# Mutating an antibody against the molybdopterin synthase sulfur carrier subunit

The target is a bacterial molybdopterin synthase sulfur carrier subunit: MKIKVKGYFNFKEAFRNLGISEIEMAGGTVIGLFDDLFDRFGEEVTDLIYDSRTNRVRGDIRILLNGRHIVHLPKGLDTELKEGDEVALFPPVAGG

The starting antibody Fv, numbered sequentially along each chain, is: VH: QVQLQESGAEVMKPGASVKISCKATGYTFTKRNMEWMKQRPGGGLEYIGEINPKDGSTYYNEKFKGKATFTADTSSNTAYMQLSSLTSEDSAVYYCARYPLILDYWGQGTTLTVSS VL: DIELTQSPATLSVTPGDSVSLSCRASQSIGSYLHWYQQKSHEPPRLLIKYAISLASGIPSRFSGSGSGTDFTLSINSVETEDFGMYFCGQNRPRTITFGGGTKLEIK

This is the structural model for those sequences.
């Protein structure tokens, strides 16, 4: 299945430089997509999304699935992705 | 390509200490946490804990507090686990594995035998 | 700590058979369940990440399903190279835990 991945602000520049816009996956969740990005695109993507202090996705970034923030989804990061879904990432607001 | 190379097998006496190494290549050592696992013969895997090589911070499974101590040497890209006050219960294969979100690359394992 | 209970403990099959292995968590872990294969004298090898996603380089005869507390690893048409131990592992909380394993052996 094909997932659209869109970065804003400094994520936009990083994703453009790495050629990230659409990801082919065998299936998975939002968190599984991030792990796949880390595996395929290495440290530059990992540094944008992963927090080694907590061993989790950064809590200070915003993640939207089809325009809706994952905190408003029943399963959050565990939400299953479907063909043509769009995942958008925003950096933290200043101070972050 | 990512590789984790552990130190060789050890035979130790009860009461001694041992230091197992895990040398990382193929990625930036300070950007990923290093995890440690124990596997006794015929048994399942047990999580010991982790080290963040960038700042040296550690997290230990409660079962291994006082038994295991983690360090990392960023100049040699090597993580270390010291096991103290060895008993026969410490006889096992010990693995290092790389994080982030999952354990994606594992060392080859270090066999520790503790016998009198 | 989250306990992972794997069943069956041993599964004896002939190459070509299709099989399913079960892993049950003591409380919900969402999709934070991973499957590993371990052959004799080797480290574990990641097969399935986040319950359903195939890891890089893993044959498509392997698949995962489930979420929350009940998870399944399926092998469609077992090959001789598939015999060995299979573990589930979870990393929802900071303390990682593993199931006791299922041994897949030749009948």
């Amino acid at each position: 299945m094909k997932i659209k991945v869109k970065g804003y602000f400094n994520f936009k520049e990083a994703f453009r430089n790495l050629g990230i816009s659409e990801i082919e996956m065998a299936g998975g969740t939002v968190i599984g997509l991030f792990d796949d990005l880390f595996d395929r695109f290495g440290e530059e993507v990992t540094d944008l999304i992963y927090d080694s202090r907590t061993n989790r996705v950064r809590g200070d970034i915003r993640i939207l699935l089809n325009g809706r923030h994952i905190v408003h989804l029943p399963k959050g990061l565990d939400t299953e992705l479907k063909e043509g879904d769009e995942v958008a990432l925003f950096p933290p607001v200043a101070g972050g | 390509q990512v590789q984790l190379q552990e130190s060789g097998a050890e035979v130790m006496k009860p009461g001694a200490s041992v230091k197992i190494s895990c040398k990382a290549t193929g990625y930036t050592f300070t950007k990923r946490n290093m995890e440690w696992m124990k596997q006794r013969p015929g048994g399942g895997l047990e999580y010991i804990g982790e080290i963040n090589p960038k700042d040296g911070s550690t997290y230990y499974n409660e079962k291994f507090k006082g038994k295991a101590t983690f360090t990392a040497d960023t100049s040699s890209n090597t993580a270390y686990m010291q096991l103290s006050s060895l008993t026969s219960e410490d006889s096992a294969v010990y693995y290092c594995a790389r994080y982030p979100l999952i354990l994606d690359y594992w060392g080859q394992g270090t066999t520790l035998t503790v016998s009198s | 700590d989250i306990e992972l209970t794997q069943s069956p403990a041993t599964l004896s099959v002939t190459p070509g058979d299709s099989v399913s292995l079960s892993c049950r968590a003591s409380q919900s872990i969402g999709s934070y369940l991973h499957w590993y294969q371990q052959k004799s004298h080797e480290p574990p090898r990641l097969l399935i990440k986040y319950a359903i996603s195939l890891a890089s380089g893993i044959p498509s005869r392997f698949s995962g399903s489930g979420s929350g507390t009940d998870f399944t690893l399926s092998i469609n048409s077992v090959e001789t190279e598939d015999f060995g131990m299979y573990f589930c592992g979870q990393n929802r909380p900071r303390t990682i835990t593993f199931g006791g394993g299922t041994k897949l052996e030749i009948k």

The structures and binding outcomes here are all predictions, with no experimental measurements behind them.

## Heavy-chain Glu35 to Gln and light-chain Asn91 to Glu

Combining heavy-chain Glu35 to Gln with light-chain Asn91 to Glu sharply decreases predicted affinity. In the parent sequence, Glu35 in CDR-H1 only grazes target Asn55, while Asn91 in CDR-L3 hydrogen-bonds through its backbone to target Arg56. The variant has no reliable bound structure, and the old contacts do not reveal which mutation is responsible.

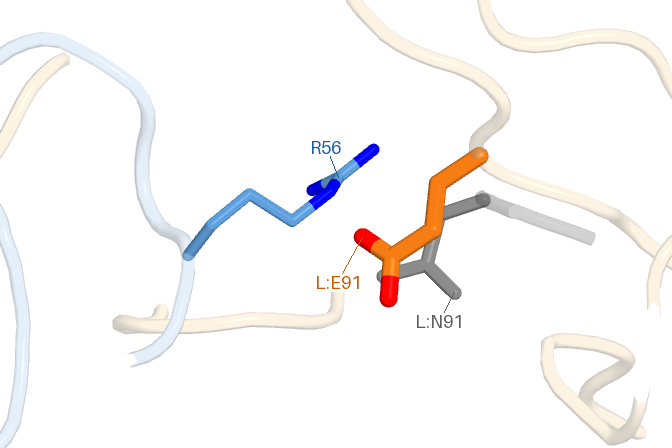
Light-chain Asn91 to Glu beside target Arg56, with the old side chain in gray, the new one in orange and the target in blue. Dashes in these pictures mark polar contacts in a single prediction; the discussion ignores those that don't recur across predictions.

## Light-chain Arg92 to Glu

Light-chain Arg92 to Glu is computed to be strongly unfavorable. This CDR-L3 arginine forms a salt bridge with target Asp78, and its backbone hydrogen-bonds to target Arg56. The variant cannot be placed with confidence, but reversing the charge probably turns attraction to the aspartate into repulsion.

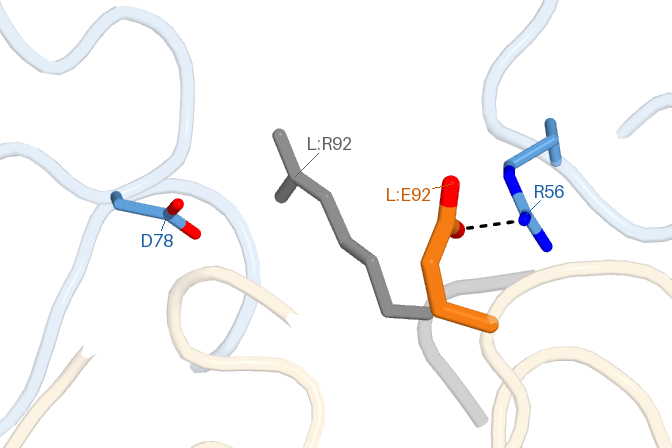
Light-chain Arg92 to Glu, with target Arg56 and Asp78.

## Heavy-chain Tyr99 to Gly and Ile102 to Leu

With heavy-chain Tyr99 to Gly and Ile102 to Leu, both in CDR-H3, the antibody is a poorer predicted binder. Tyr99 originally rests against target Tyr50 and Asn55, and Ile102 against target Asp35. The new contacts are uncertain. Glycine removes an aromatic ring and may loosen the loop, although its effect cannot be separated from the leucine's here.

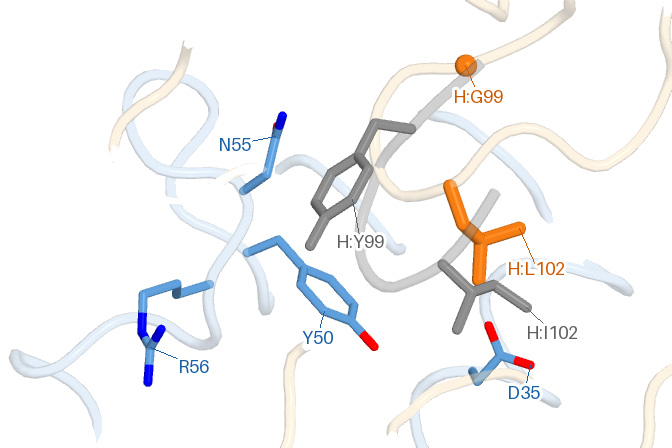
Heavy-chain Tyr99 to Gly and Ile102 to Leu, with target Asp35, Tyr50, Asn55 and Arg56.

## Heavy-chain Pro100 to Leu

Heavy-chain Pro100 to Leu increases predicted affinity. Where the CDR-H3 proline meets only target Tyr50, leucine also reaches target Phe38 and Thr46. The longer nonpolar side chain seems to fill this partly aromatic patch better, outweighing the loss of a salt bridge between light-chain Lys49 and target Asp36. This variant becomes the parent sequence.

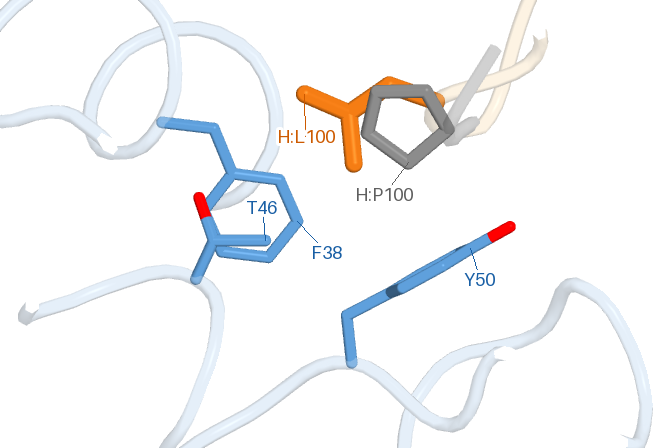
Heavy-chain Pro100 to Leu, with target Phe38, Thr46 and Tyr50.

## Heavy-chain Ile102 to Pro and light-chain Tyr50 to Asp

Pairing heavy-chain Ile102 to Pro with light-chain Tyr50 to Asp gives a much poorer predicted binder. Ile102 only brushes target Asp35 in the parent sequence, whereas the tyrosine, in CDR-L2, lies against target Ile31 and Asp35. No dependable complex emerges for the variant. Aspartate would bring negative charge to an acidic helix, and proline may distort CDR-H3, so either could contribute.

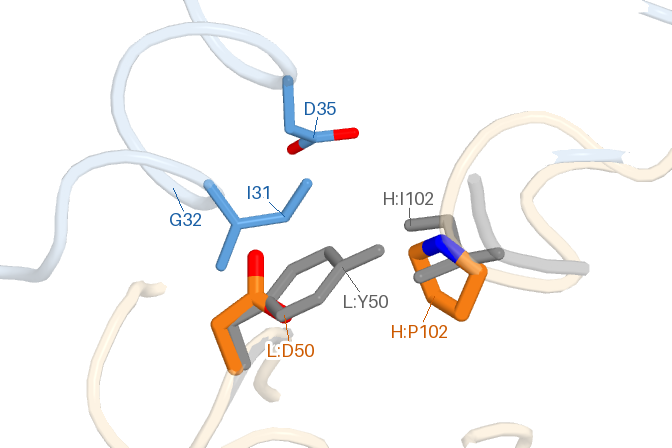
Heavy-chain Ile102 to Pro and light-chain Tyr50 to Asp, overlaid on the earlier design's pose, with target Ile31, Gly32 and Asp35.

## Heavy-chain Leu100 to Gln

On mutating heavy-chain Leu100 to Gln, predicted affinity decreases steeply. Leucine nestles among target Phe38, Thr46 and Tyr50, while glutamine leaves the binding arrangement unresolved. The two are similar in size, which suggests that this patch needs nonpolar character as well as reach.

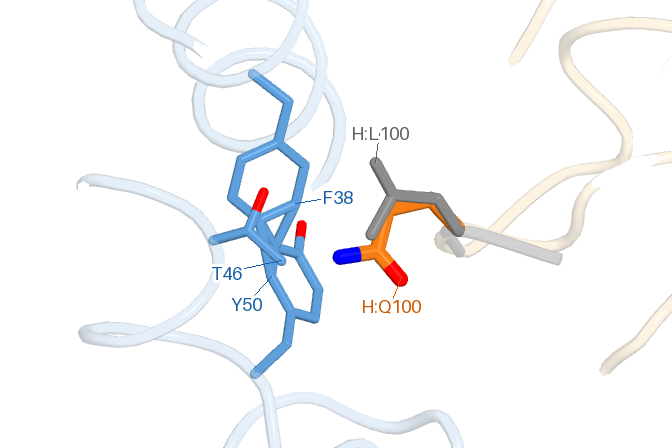
Heavy-chain Leu100 to Gln, with target Phe38, Thr46 and Tyr50.

## Light-chain Ser53 to Met

Light-chain Ser53 to Met is computed to be favorable. The small CDR-L2 serine hardly reaches target Gly27, but methionine lies across target Gly28 and Gly32. Glycines leave the backbone exposed, and a long, flexible side chain is plausibly well suited to covering it. Met53 joins heavy-chain Leu100 in the parent sequence.

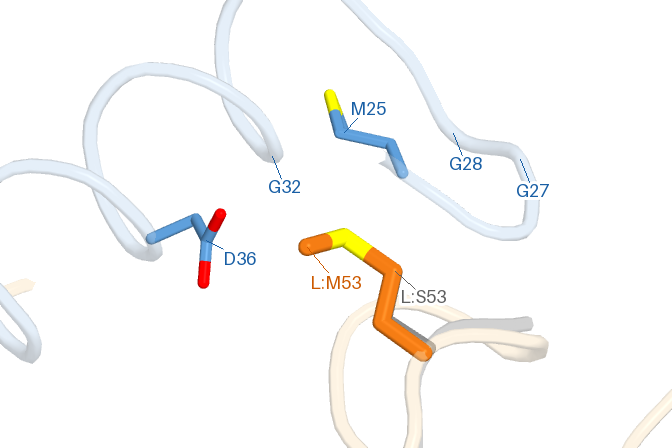
Light-chain Ser53 to Met, with target Met25, Gly27, Gly28, Gly32 and Asp36.

## Light-chain Ser56 to Lys

Changing light-chain Ser56 to Lys leaves predicted affinity essentially unchanged. Either residue at this CDR-L2 position only skims target Asp39. The lysine forms no salt bridge, perhaps because it stays mostly in solvent, and it is not carried forward.

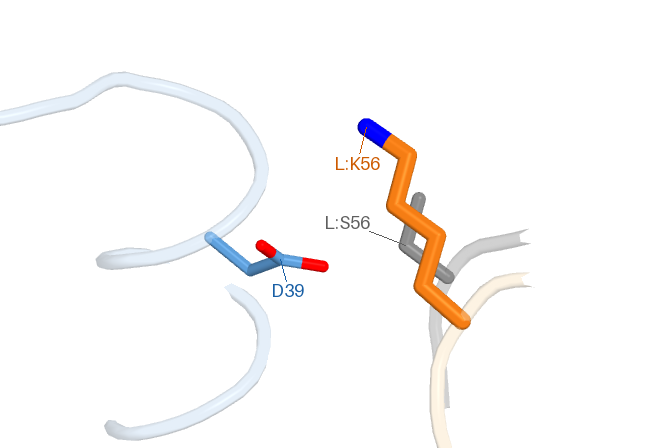
Light-chain Ser56 to Lys, with target Asp39.

## Heavy-chain Tyr99 to Gly

Made alone, heavy-chain Tyr99 to Gly produces a far poorer predicted binder. The tyrosine sits against target Asn55 in the current parent sequence, and without it no trustworthy placement is found. This time the loss belongs to a single mutation. Its size suggests that the ring may brace CDR-H3 in addition to touching the target.

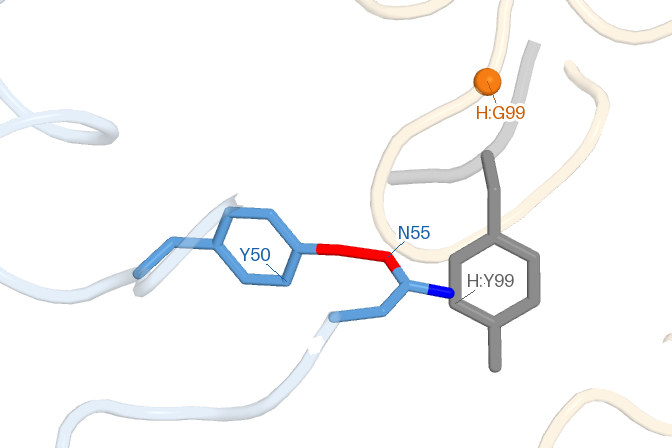
Heavy-chain Tyr99 to Gly, with target Tyr50 and Asn55.

## Heavy-chain Lys54 to Leu and Ile102 to Arg

Together, heavy-chain Lys54 to Leu and Ile102 to Arg make a better predicted binder. In CDR-H2, Lys54 has no lasting contact, and leucine just brushes target Arg53. In CDR-H3, arginine turns a marginal contact with target Asp35 into a salt bridge. That is an appealing explanation, but neither mutation is tested alone.

The surroundings shift too. Heavy-chain Leu101 now reaches target Phe34, light-chain Tyr32 hydrogen-bonds to target Asp78, and light-chain Lys49 regains its bridge to target Asp36. In exchange, heavy-chain Asn33 loses its hydrogen bonds to target Ser52 and Asn55, and heavy-chain Glu50 loses its bond to target Asn55. Both mutations enter the parent sequence.

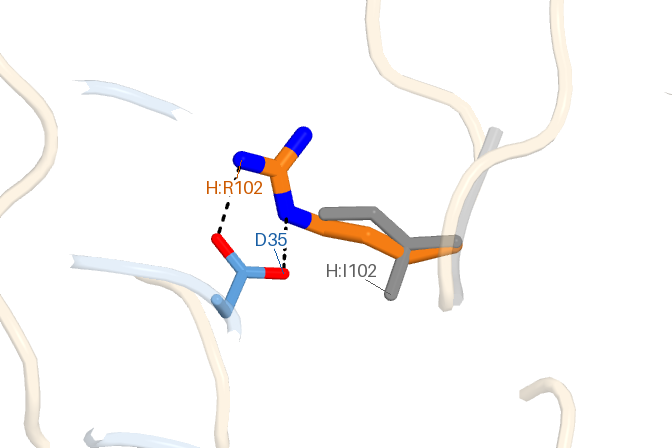
Heavy-chain Ile102 to Arg, with target Asp35.

## Light-chain Lys49 to Asn and Tyr50 to Glu

The combination of light-chain Lys49 to Asn and Tyr50 to Glu is computed to be highly unfavorable. The framework lysine forms salt bridges with target Asp35 and Asp36. The tyrosine covers target Ile31, Gly32 and Asp35, and hydrogen-bonds to the last. Although the new geometry is uncertain, removing a positive charge and adding a negative one probably suits this acidic helix badly.

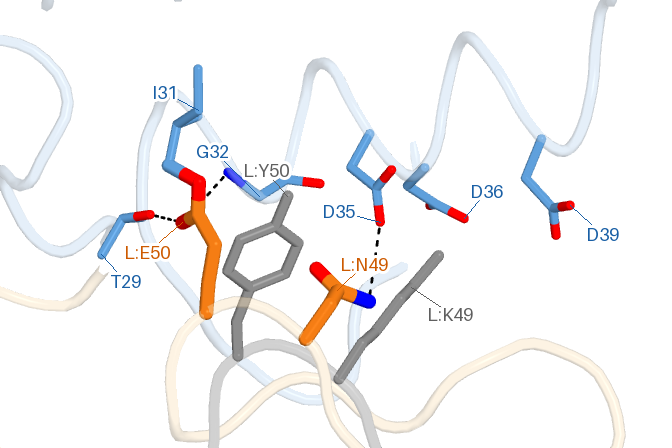
Light-chain Lys49 to Asn and Tyr50 to Glu, with target residues including Ile31, Gly32, Asp35 and Asp36.

## Light-chain Tyr50 to Glu and Met53 to Ile

When light-chain Tyr50 to Glu comes with Met53 to Ile, predicted affinity decreases greatly. Glutamate gives up the ring's packing and puts a negative charge near target Asp35. Methionine spans target Met25, Gly28 and Gly32, but the shorter, branched isoleucine keeps only Gly32.

Salt bridges from light-chain Lys49 to target Asp36 and from light-chain Arg92 to target Asp78 also disappear, and heavy-chain hydrogen bonds gained with target Asn55 and Tyr50 do not compensate. Every variant with an acid at light-chain position 50 fares badly, which points to that change, though each carries a second mutation.

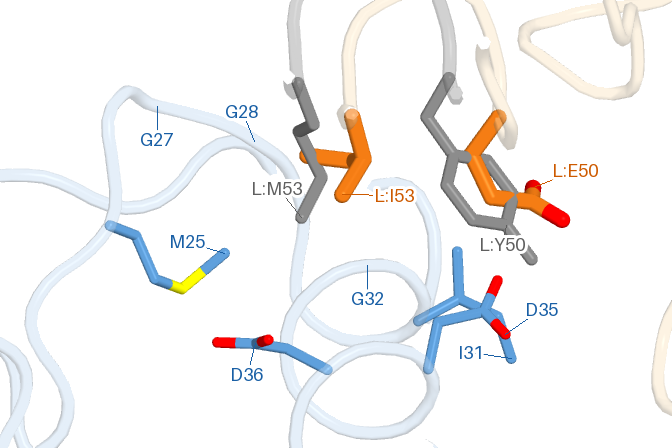
Light-chain Tyr50 to Glu and Met53 to Ile, with target residues including Met25, Gly28, Ile31, Gly32 and Asp35.

## Heavy-chain Tyr27 to Arg

Heavy-chain Tyr27 to Arg yields a much poorer predicted binder. The CDR-H1 tyrosine makes only glancing contact with target Glu43, and arginine finds no stable partner. Nearby, heavy-chain Thr28 trades its hydrogen bonds to target Glu43 for simple packing, and heavy-chain Lys31 stops packing against target Asp47. A new salt bridge from heavy-chain Arg102 to target Asp39 comes with heavy-chain Asp104 approaching that same acid. The tyrosine may matter mainly for holding its loop in shape.

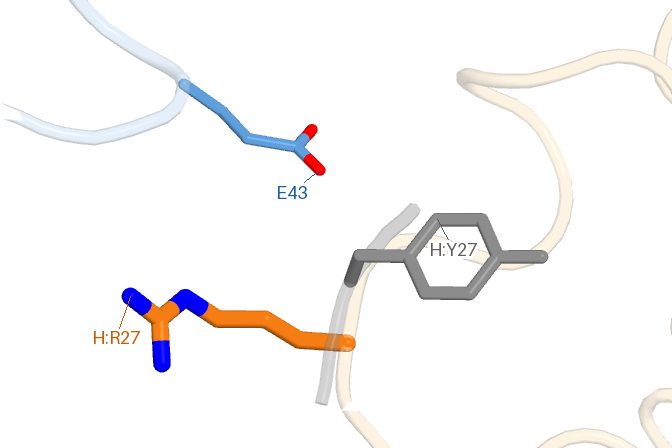
Heavy-chain Tyr27 to Arg, with target Glu43.

## Heavy-chain Tyr27 to Lys

Heavy-chain Tyr27 to Lys is computed to be very unfavorable. Lysine loses the tyrosine's light touch on target Glu43 and gains no consistent contact. The same heavy-chain Thr28 hydrogen bonds and Lys31 packing vanish, while added light-chain hydrogen bonds to target Arg56 and Asp78 fail to make up the difference. A disturbed CDR-H1 again seems likely.

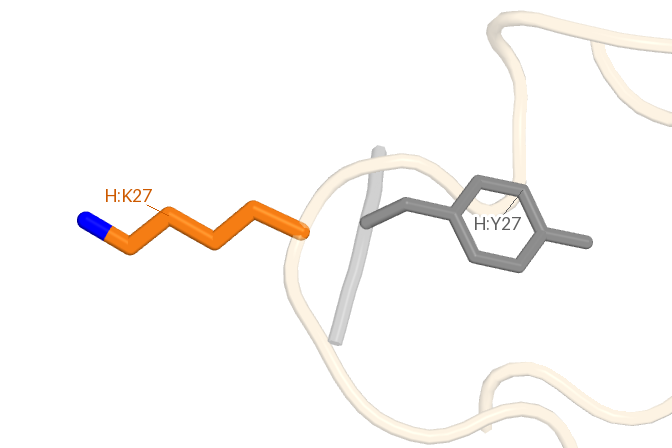
Heavy-chain Tyr27 to Lys, with the old binder overlaid on the new pose and no target residue near enough to draw.

## Heavy-chain Tyr27 to Asp

With heavy-chain Tyr27 to Asp, predicted affinity decreases sharply. Where tyrosine grazes target Glu43, aspartate presents a like charge. Farther away, heavy-chain Leu101 loses its packing against target Ile31, Phe34 and Phe38, despite gains that include a salt bridge from heavy-chain Arg102 to target Asp39. Repulsion may contribute, but positive residues fare badly too, so loss of the aromatic ring is the likelier common cause.

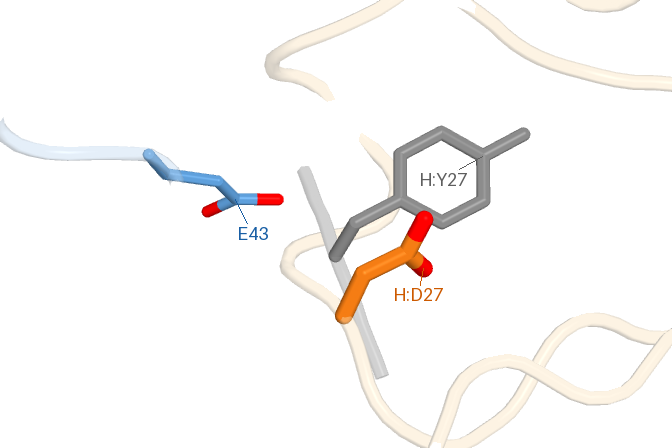
Heavy-chain Tyr27 to Asp, with target Glu43.

## The final design and what the target wants

The best design carries heavy-chain Lys54 to Leu, Pro100 to Leu and Ile102 to Arg, plus light-chain Ser53 to Met. It is a far better predicted binder than the starting antibody, and its interface is modelled with confidence.

Its sequence is: VH: QVQLQESGAEVMKPGASVKISCKATGYTFTKRNMEWMKQRPGGGLEYIGEINPLDGSTYYNEKFKGKATFTADTSSNTAYMQLSSLTSEDSAVYYCARYLLRLDYWGQGTTLTVSS VL: DIELTQSPATLSVTPGDSVSLSCRASQSIGSYLHWYQQKSHEPPRLLIKYAIMLASGIPSRFSGSGSGTDFTLSINSVETEDFGMYFCGQNRPRTITFGGGTKLEIK

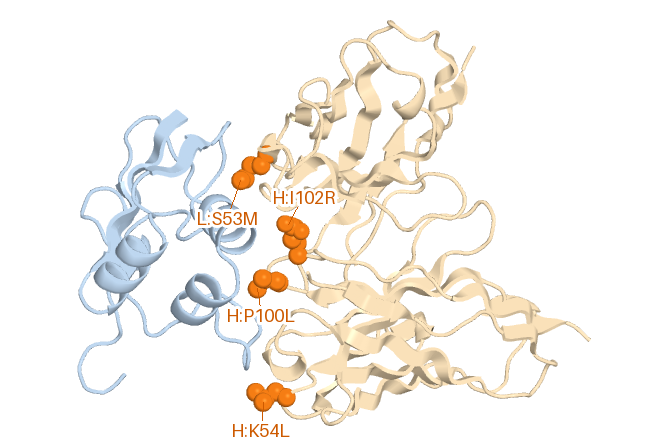
The final complex, with the target in pale blue, the antibody in pale orange and side chains that differ from the start as orange spheres.

The predictions favor a nonpolar center in CDR-H3, with heavy-chain Leu100 against target Phe38, Thr46 and Tyr50, and heavy-chain Leu101 extending the packing to target Ile31 and Phe34. Alongside, they favor an aromatic residue at light-chain position 50 and a long, flexible methionine at light-chain position 53 over the target's glycines.

Positive charge appears useful where it has a definite partner: heavy-chain Arg102 with target Asp35, light-chain Lys49 with target Asp35 and Asp36, and light-chain Arg92 with target Asp78. Merely being near an acid, as at light-chain position 56, brings no predicted gain.

The predictions also favor keeping heavy-chain Tyr27 and Tyr99, modest as their contacts look. They argue against acids at light-chain positions 50 and 92, a polar amide at heavy-chain position 100, glycine at heavy-chain position 99, and a charge of either sign at heavy-chain position 27.